Scientist: The target is a type II toxin-antitoxin system HicB family antitoxin from an unclassified Mesorhizobium.

Target sequence: MMDKTAIRLVVFKDGDHYIAQALEVDIAAQGDTPEEASRRLGIALNAEARDAKAEGRNLLDLGPAPETVRVLYEDRVVSREQKMVA

Starting nanobody, numbered sequentially: QVQLVESGGGLVQAGGSLRLSCGASGTISSALYTGWYRQASGKQRELVASILRSGRTHYADSVKGRFTISRDNAKNTVYLQMNSLKPEDTAVYYCKAFVLQGGYYGTYWGQGTQVTVSS

Colleague: All structures and binding outcomes here are computed, not measured.

Scientist: The first trial changes binder Leu52 to Arg and Tyr104 to Asn. Leu52, in CDR2, touches target Thr68 and Leu72; Tyr104, in CDR3, touches target Ala29, Arg40 and Ala44. How does recognition change?

Colleague: Predicted recognition worsens sharply, with no reliable placement. Both edits put more polar groups against largely nonpolar surfaces, so either could be responsible.

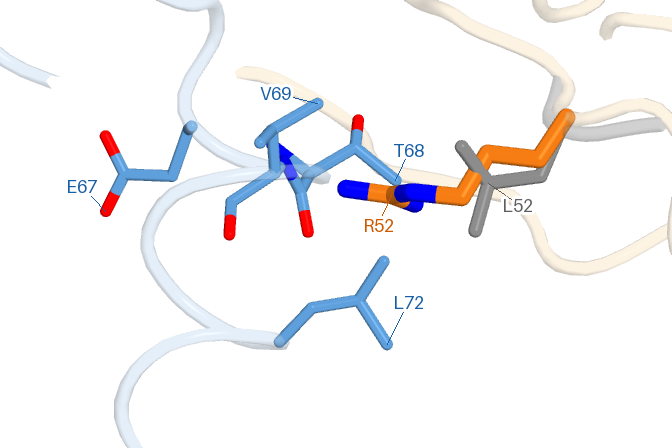
Leu52 to Arg overlaid on the earlier pose near target Thr68 and Leu72, with old side chains gray, new orange and target residues blue throughout. These views use one predicted model apiece and draw its polar contacts as dashes; the discussion ignores those that don't recur across predictions.

Scientist: Suppose we change Gly103 to Asn, where the CDR3 backbone hydrogen-bonds to target Gln30's backbone. What happens to binding?

Colleague: It is predicted to improve greatly, making this the incumbent. Asparagine keeps that bond, packs against target Gln30 and Arg40, and hydrogen-bonds to Arg40. Its amide probably supplies an anchor glycine lacks.

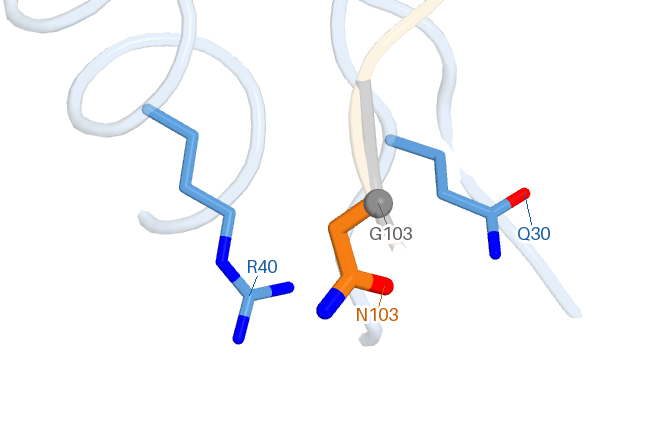
Gly103 to Asn beside target Gln30 and Arg40.

Scientist: CDR1's Leu32 touches target Phe12, Ile19 and Tyr73. CDR3's Tyr105 touches target Ile19 and pairs backbones with Ala28. Do Leu32 to Phe and Tyr105 to Leu undermine the incumbent?

Colleague: Yes, badly: the prediction finds no dependable pose. Phenylalanine may crowd its patch, or leucine may cover the target strands poorly.

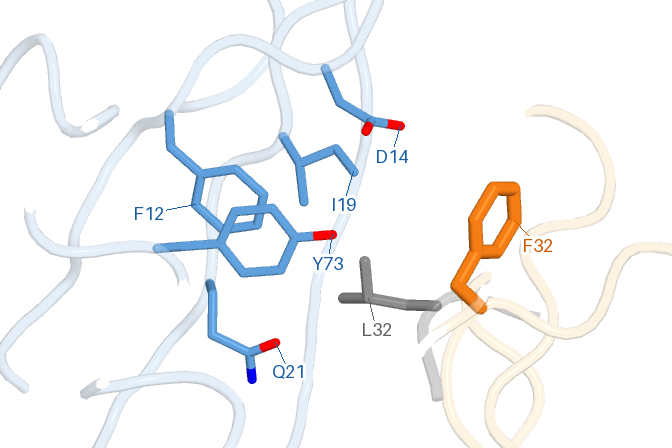
Leu32 to Phe overlaid on the incumbent's pose near target Phe12, Ile19 and Tyr73.

Scientist: CDR3's Lys96 forms a salt bridge with target Asp26. Should Lys96 to Glu with Tyr105 to Asp increase affinity?

Colleague: No, a large decrease is expected, and placement becomes uncertain. Glutamate probably repels target Asp26, while aspartate brings charge to a nonpolar patch.

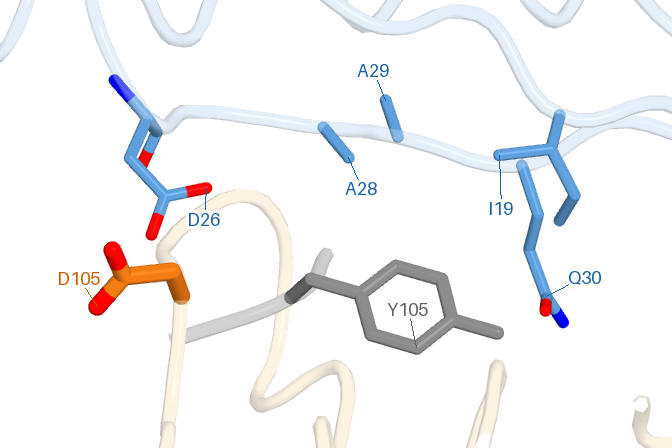
Tyr105 to Asp near target Ile19, Asp26 and Ala28.

Scientist: CDR3's Phe98 lies across target Asp26, Ile27 and Ala28. With Phe98 to Trp and Asn103 to Phe, at the Arg40 contact, would the binder lose grip?

Colleague: Yes, its modelled grip loosens greatly. Tryptophan hydrogen-bonds to target Asp26, but binder Tyr33 stops doing so, and position 103 loses its bond to target Arg40. Those losses may outweigh the gain.

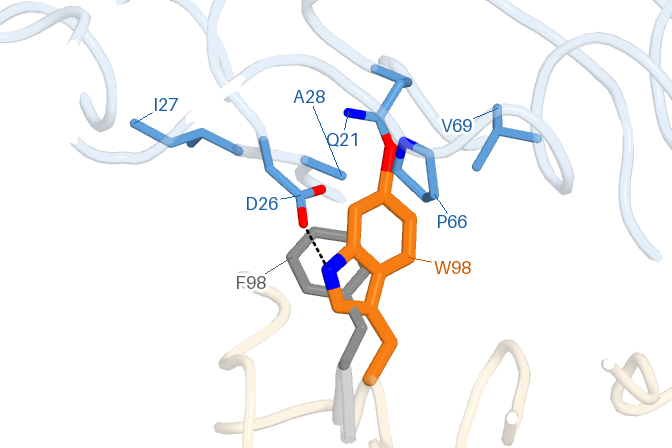
Phe98 to Trp near target Gln21, Asp26 and Ala28.

Scientist: Leu52 now touches target Thr68, Leu72 and Tyr73, while CDR3's Thr107 grazes target Asp26. Do Leu52 to Ile and Thr107 to Tyr make the binder stickier?

Colleague: No, far less sticky in the prediction, with no settled pose. Tyrosine is the bigger change and might not fit, but this pair cannot establish that.

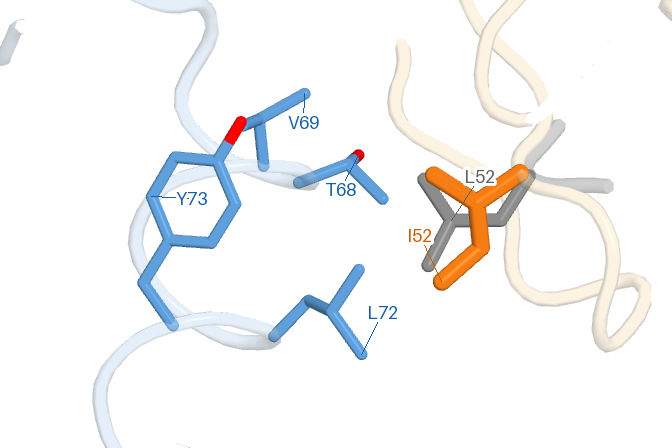
Leu52 to Ile near target Thr68, Leu72 and Tyr73.

Scientist: CDR2's Arg56 rests on target Leu72. How does Arg56 to Lys alter recognition?

Colleague: Predicted recognition is essentially unchanged, so arginine stays. Lysine forms a salt bridge with target Asp75 but approaches target Arg76, so attraction and repulsion may cancel.

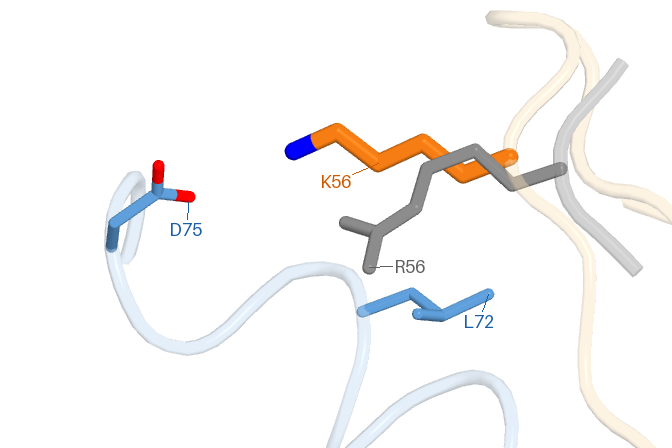
Arg56 to Lys near target Leu72 and Asp75.

Scientist: CDR1's Tyr33 hydrogen-bonds to target Asp26 and packs against Pro66 and Val69. Suppose we introduce Tyr33 to Ser?

Colleague: Binding would probably weaken drastically; no trustworthy pose emerges. Serine keeps a hydroxyl but presumably lacks the reach and the ring to serve both sites.

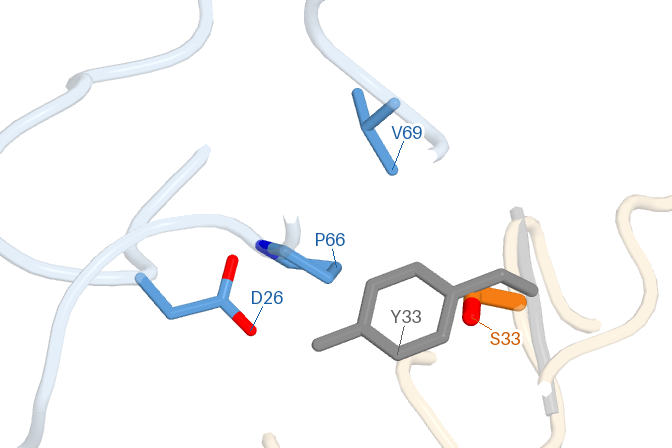
Tyr33 to Ser overlaid on the incumbent's pose near target Asp26, Pro66 and Val69.

Scientist: Do Asn103 to Tyr and Tyr105 to Trp, where the binder meets target Arg40, Ile19 and Ala28, undermine the incumbent?

Colleague: Yes, predicted binding falls. Both backbone bonds survive, and tryptophan adds contacts with target Ala29 and Gln30. The hydrogen bond to target Arg40 disappears again, a plausible cost.

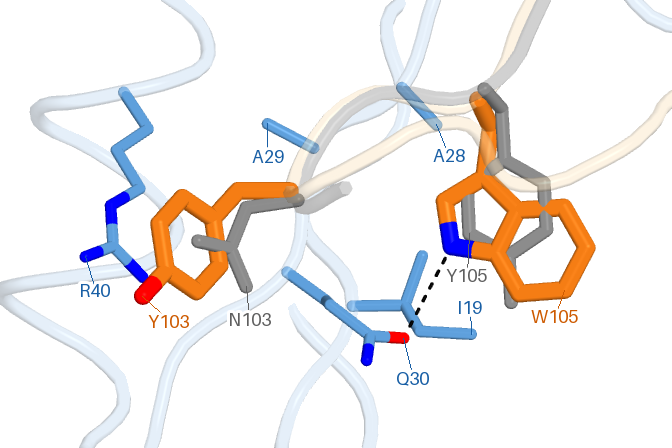
Asn103 to Tyr and Tyr105 to Trp near target Ala28, Gln30 and Arg40.

Scientist: At those same positions, should Asn103 to Phe with Tyr105 to Gly increase affinity?

Colleague: No, a steep decrease is expected. The backbone bonds remain, but the bond to target Arg40 and the packing on Ile19 and Ala28 go. Backbone pairing alone seems insufficient.

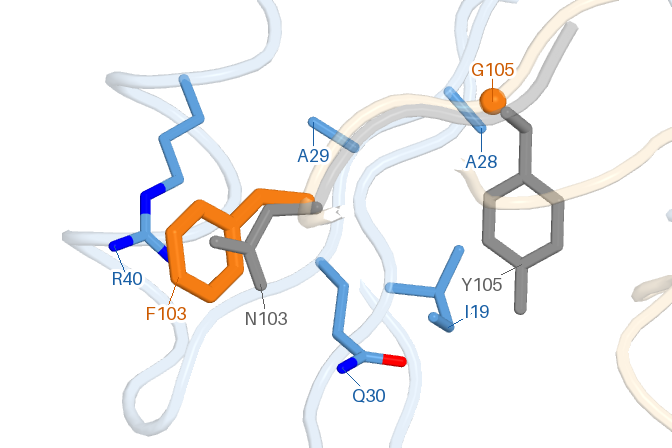
Asn103 to Phe and Tyr105 to Gly near target Ile19, Ala28 and Arg40.

Scientist: Tyr104 covers target Ala29, Arg40 and Ala44, and Thr107 just brushes target Asp26. Would Tyr104 to Val with Thr107 to Pro lose grip?

Colleague: No, the predicted grip tightens, and both edits enter the incumbent. Valine touches only target Ala44, while proline reaches target Leu62. Valine suits extended backbones and proline restricts motion, so either might steady CDR3.

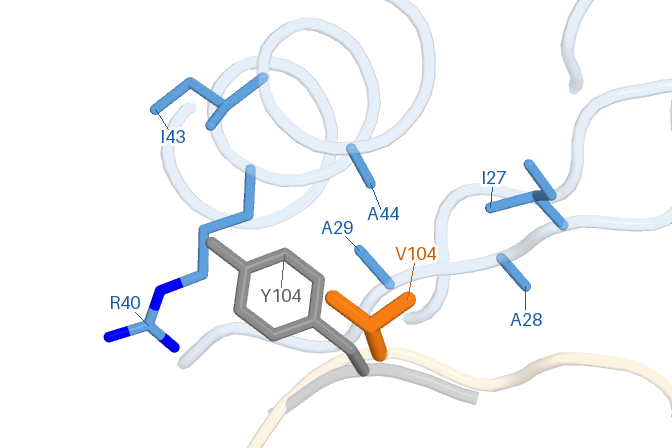
Tyr104 to Val near target Ala29, Arg40 and Ala44.

Scientist: CDR3's Leu100 leans on target Gln30, and Pro107 on target Leu62. Do Leu100 to Tyr and Pro107 to Gly make it stickier?

Colleague: No, much less sticky, as modelled. Tyrosine still touches target Gln30, but glycine holds no lasting contact, and binder Asn103 loses its bonds to Gln30 and Arg40. The loop may have slackened or shifted.

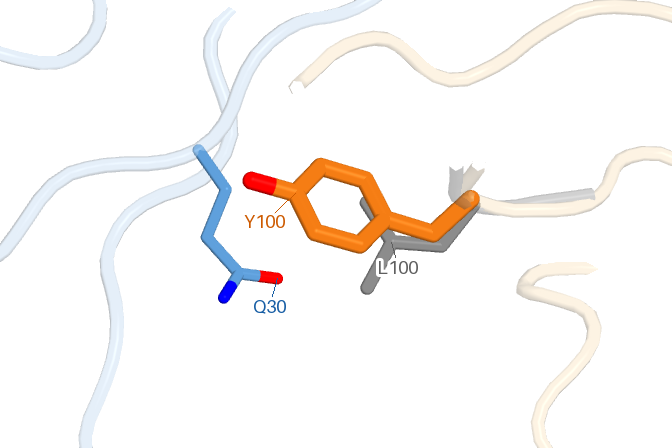
Leu100 to Tyr beside target Gln30.

Scientist: Binder Tyr33 and Lys96 both engage target Asp26. How do Tyr33 to Gln and Lys96 to Leu alter recognition?

Colleague: Predicted recognition deteriorates severely, leaving the pose unresolved. Replacing both partners probably leaves that aspartate's charge poorly satisfied.

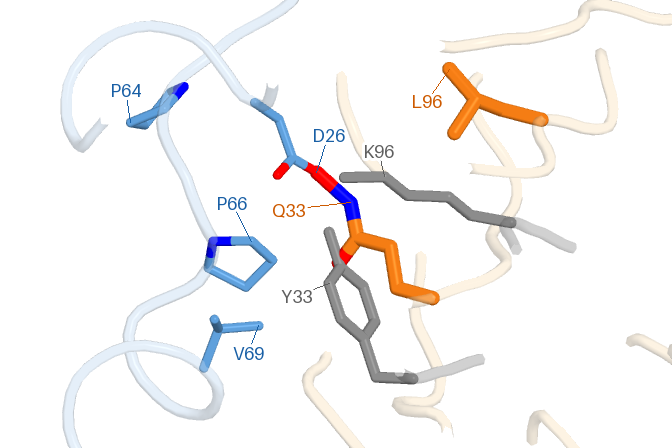
Tyr33 to Gln and Lys96 to Leu near target Asp26 and Pro66.

Scientist: Suppose we try Tyr33 to Arg with Phe98 to Tyr? Both existing rings meet target Asp26, and Phe98 also covers target Gln21, Ile27 and Ala28.

Colleague: Binding would probably weaken greatly, again without a credible pose. Arginine could complement the aspartate yet pack poorly on target Pro66, or tyrosine's added hydroxyl may lack room.

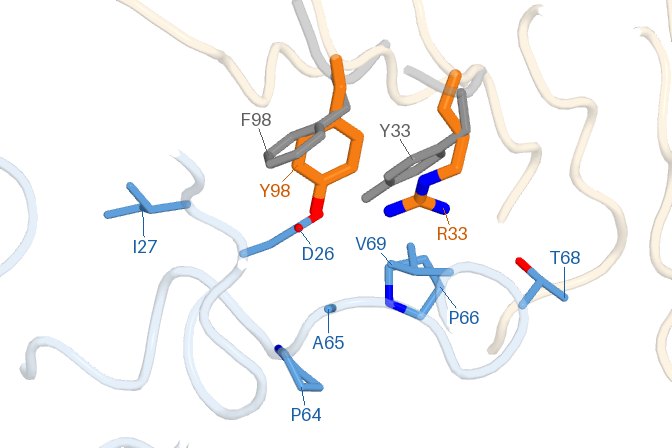
Tyr33 to Arg and Phe98 to Tyr overlaid on the incumbent's pose near target Asp26, Ile27 and Pro66.

Scientist: CDR2's His58 touches target Thr68, and CDR3's Gly106 scarcely meets target Asp26. Do His58 to Leu and Gly106 to Arg undermine the incumbent?

Colleague: No, they improve predicted binding and both carry forward. Leucine spreads over Glu67, Thr68, Val71 and Leu72 on a target helix, and arginine forms a salt bridge with target Glu48. Either nonpolar packing or charge pairing could explain the gain.

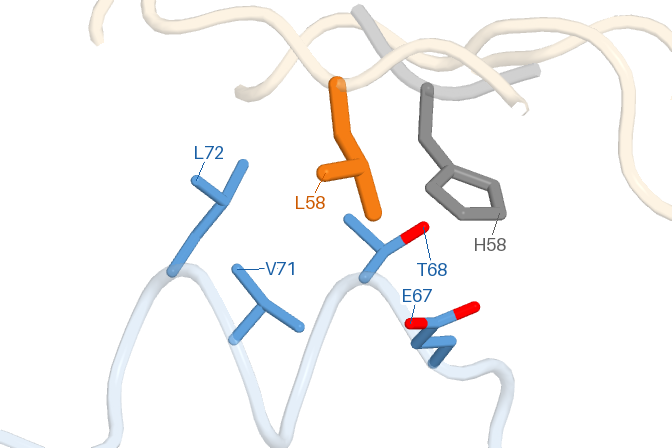
His58 to Leu against target Glu67, Thr68, Val71 and Leu72.

Scientist: Leu32 contacts target Phe12, and Leu100 target Gln30. Should Leu32 to Trp with Leu100 to Pro increase affinity?

Colleague: No, a large drop is expected. Tryptophan additionally reaches target Asp14, Ile19 and Tyr73, but proline loses Gln30 and may distort CDR3. More contact need not mean better fit.

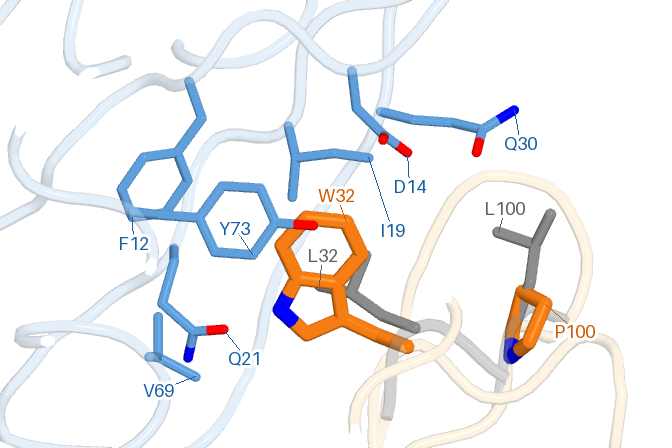
Leu32 to Trp and Leu100 to Pro near target Phe12, Tyr73 and Gln30.

Scientist: Tyr33 holds target Asp26 and Pro66, and Val104 touches target Ala44. Would Tyr33 to Gln with Val104 to Leu lose grip?

Colleague: Yes, the computed grip loosens. Leucine adds target Ala29, but glutamine touches only target Thr68. Losing tyrosine's bond and packing is the likelier cause, given the serine result.

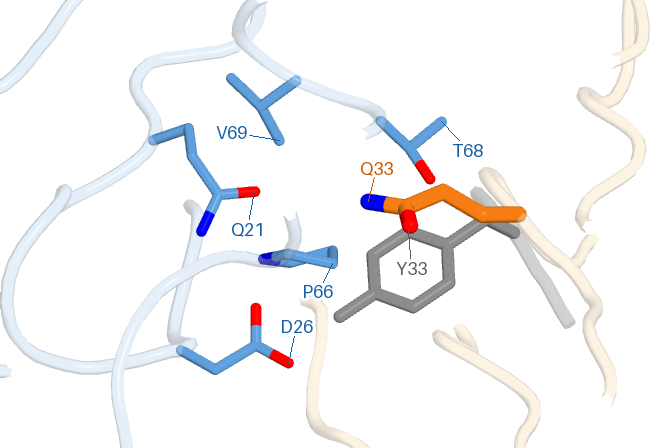
Tyr33 to Gln near target Asp26, Pro66 and Thr68.

Scientist: Do Leu32 to Lys, at target Phe12, and Phe98 to Lys, on the target strands around Ala28, make it stickier?

Colleague: No, it is predicted to be far less sticky. Lys98 bonds to target Asp26 and Gln21 but leaves Ala28, while Lys32 only skims its patch. The salt bridge apparently cannot repay the lost packing.

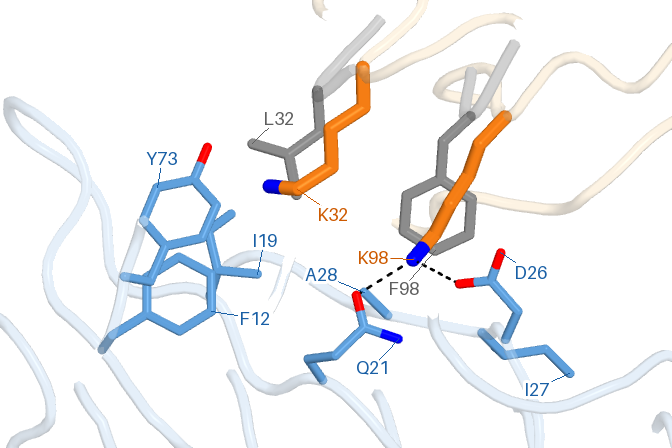
Leu32 to Lys and Phe98 to Lys near target Phe12, Asp26 and Ala28.

Scientist: Leu52 currently sits against target Leu72 and Tyr73. How does Leu52 to Ile alone alter recognition?

Colleague: Predicted recognition improves, so it is kept. Isoleucine touches the same residues, while binder Leu32 gains target Tyr73 and binder Arg56 pairs with target Asp75. Its branching may seat the loops better. This casts suspicion on Thr107 to Tyr in the earlier pairing, though the background differs.

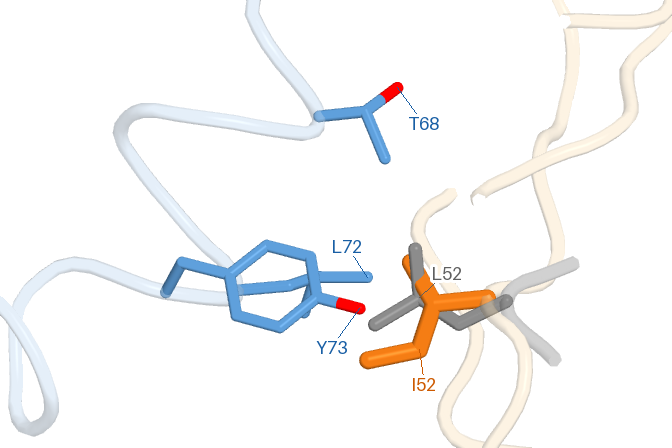
Leu52 to Ile against target Leu72 and Tyr73.

Scientist: Which design is best overall?

Colleague: That one, predicted to bind far better than the start, with a confident interface. It carries Leu52 to Ile, His58 to Leu, Gly103 to Asn, Tyr104 to Val, Gly106 to Arg and Thr107 to Pro.

Final sequence: QVQLVESGGGLVQAGGSLRLSCGASGTISSALYTGWYRQASGKQRELVASIIRSGRTLYADSVKGRFTISRDNAKNTVYLQMNSLKPEDTAVYYCKAFVLQGNVYRPYWGQGTQVTVSS

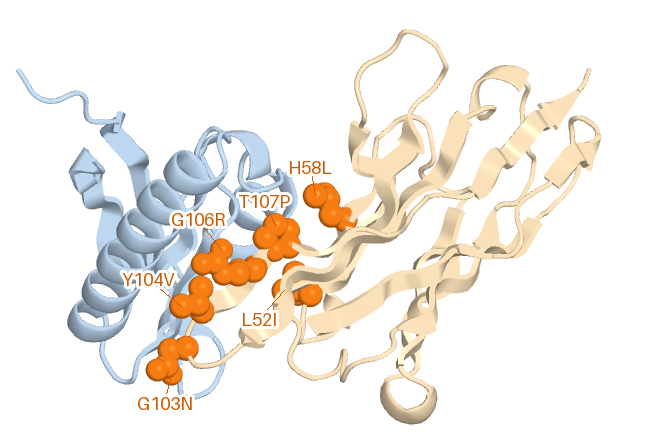
The final complex, target pale blue and binder pale orange, with changed side chains as orange spheres.

Scientist: What does this target want from a binder?

Colleague: The predictions favor CDR3 pairing backbones with target Ala28 and Gln30, supported by binder Phe98, Leu100 and Tyr105, with Asn103 hydrogen-bonding to target Arg40. Target Asp26 is best served by binder Tyr33 and Lys96 together. Aliphatic side chains at binder positions 32, 52 and 58 suit target Phe12 and the helix bearing Leu72, while binder arginines 53, 56 and 106 meet target Asp14, Asp75 and Glu48. Binder Val104 and Pro107 are favored as a pair.

The predictions discourage replacing Tyr33 and, less certainly because these edits came in pairs, aromatics at binder position 103, acids near target Asp26, and charges in place of nonpolar packing.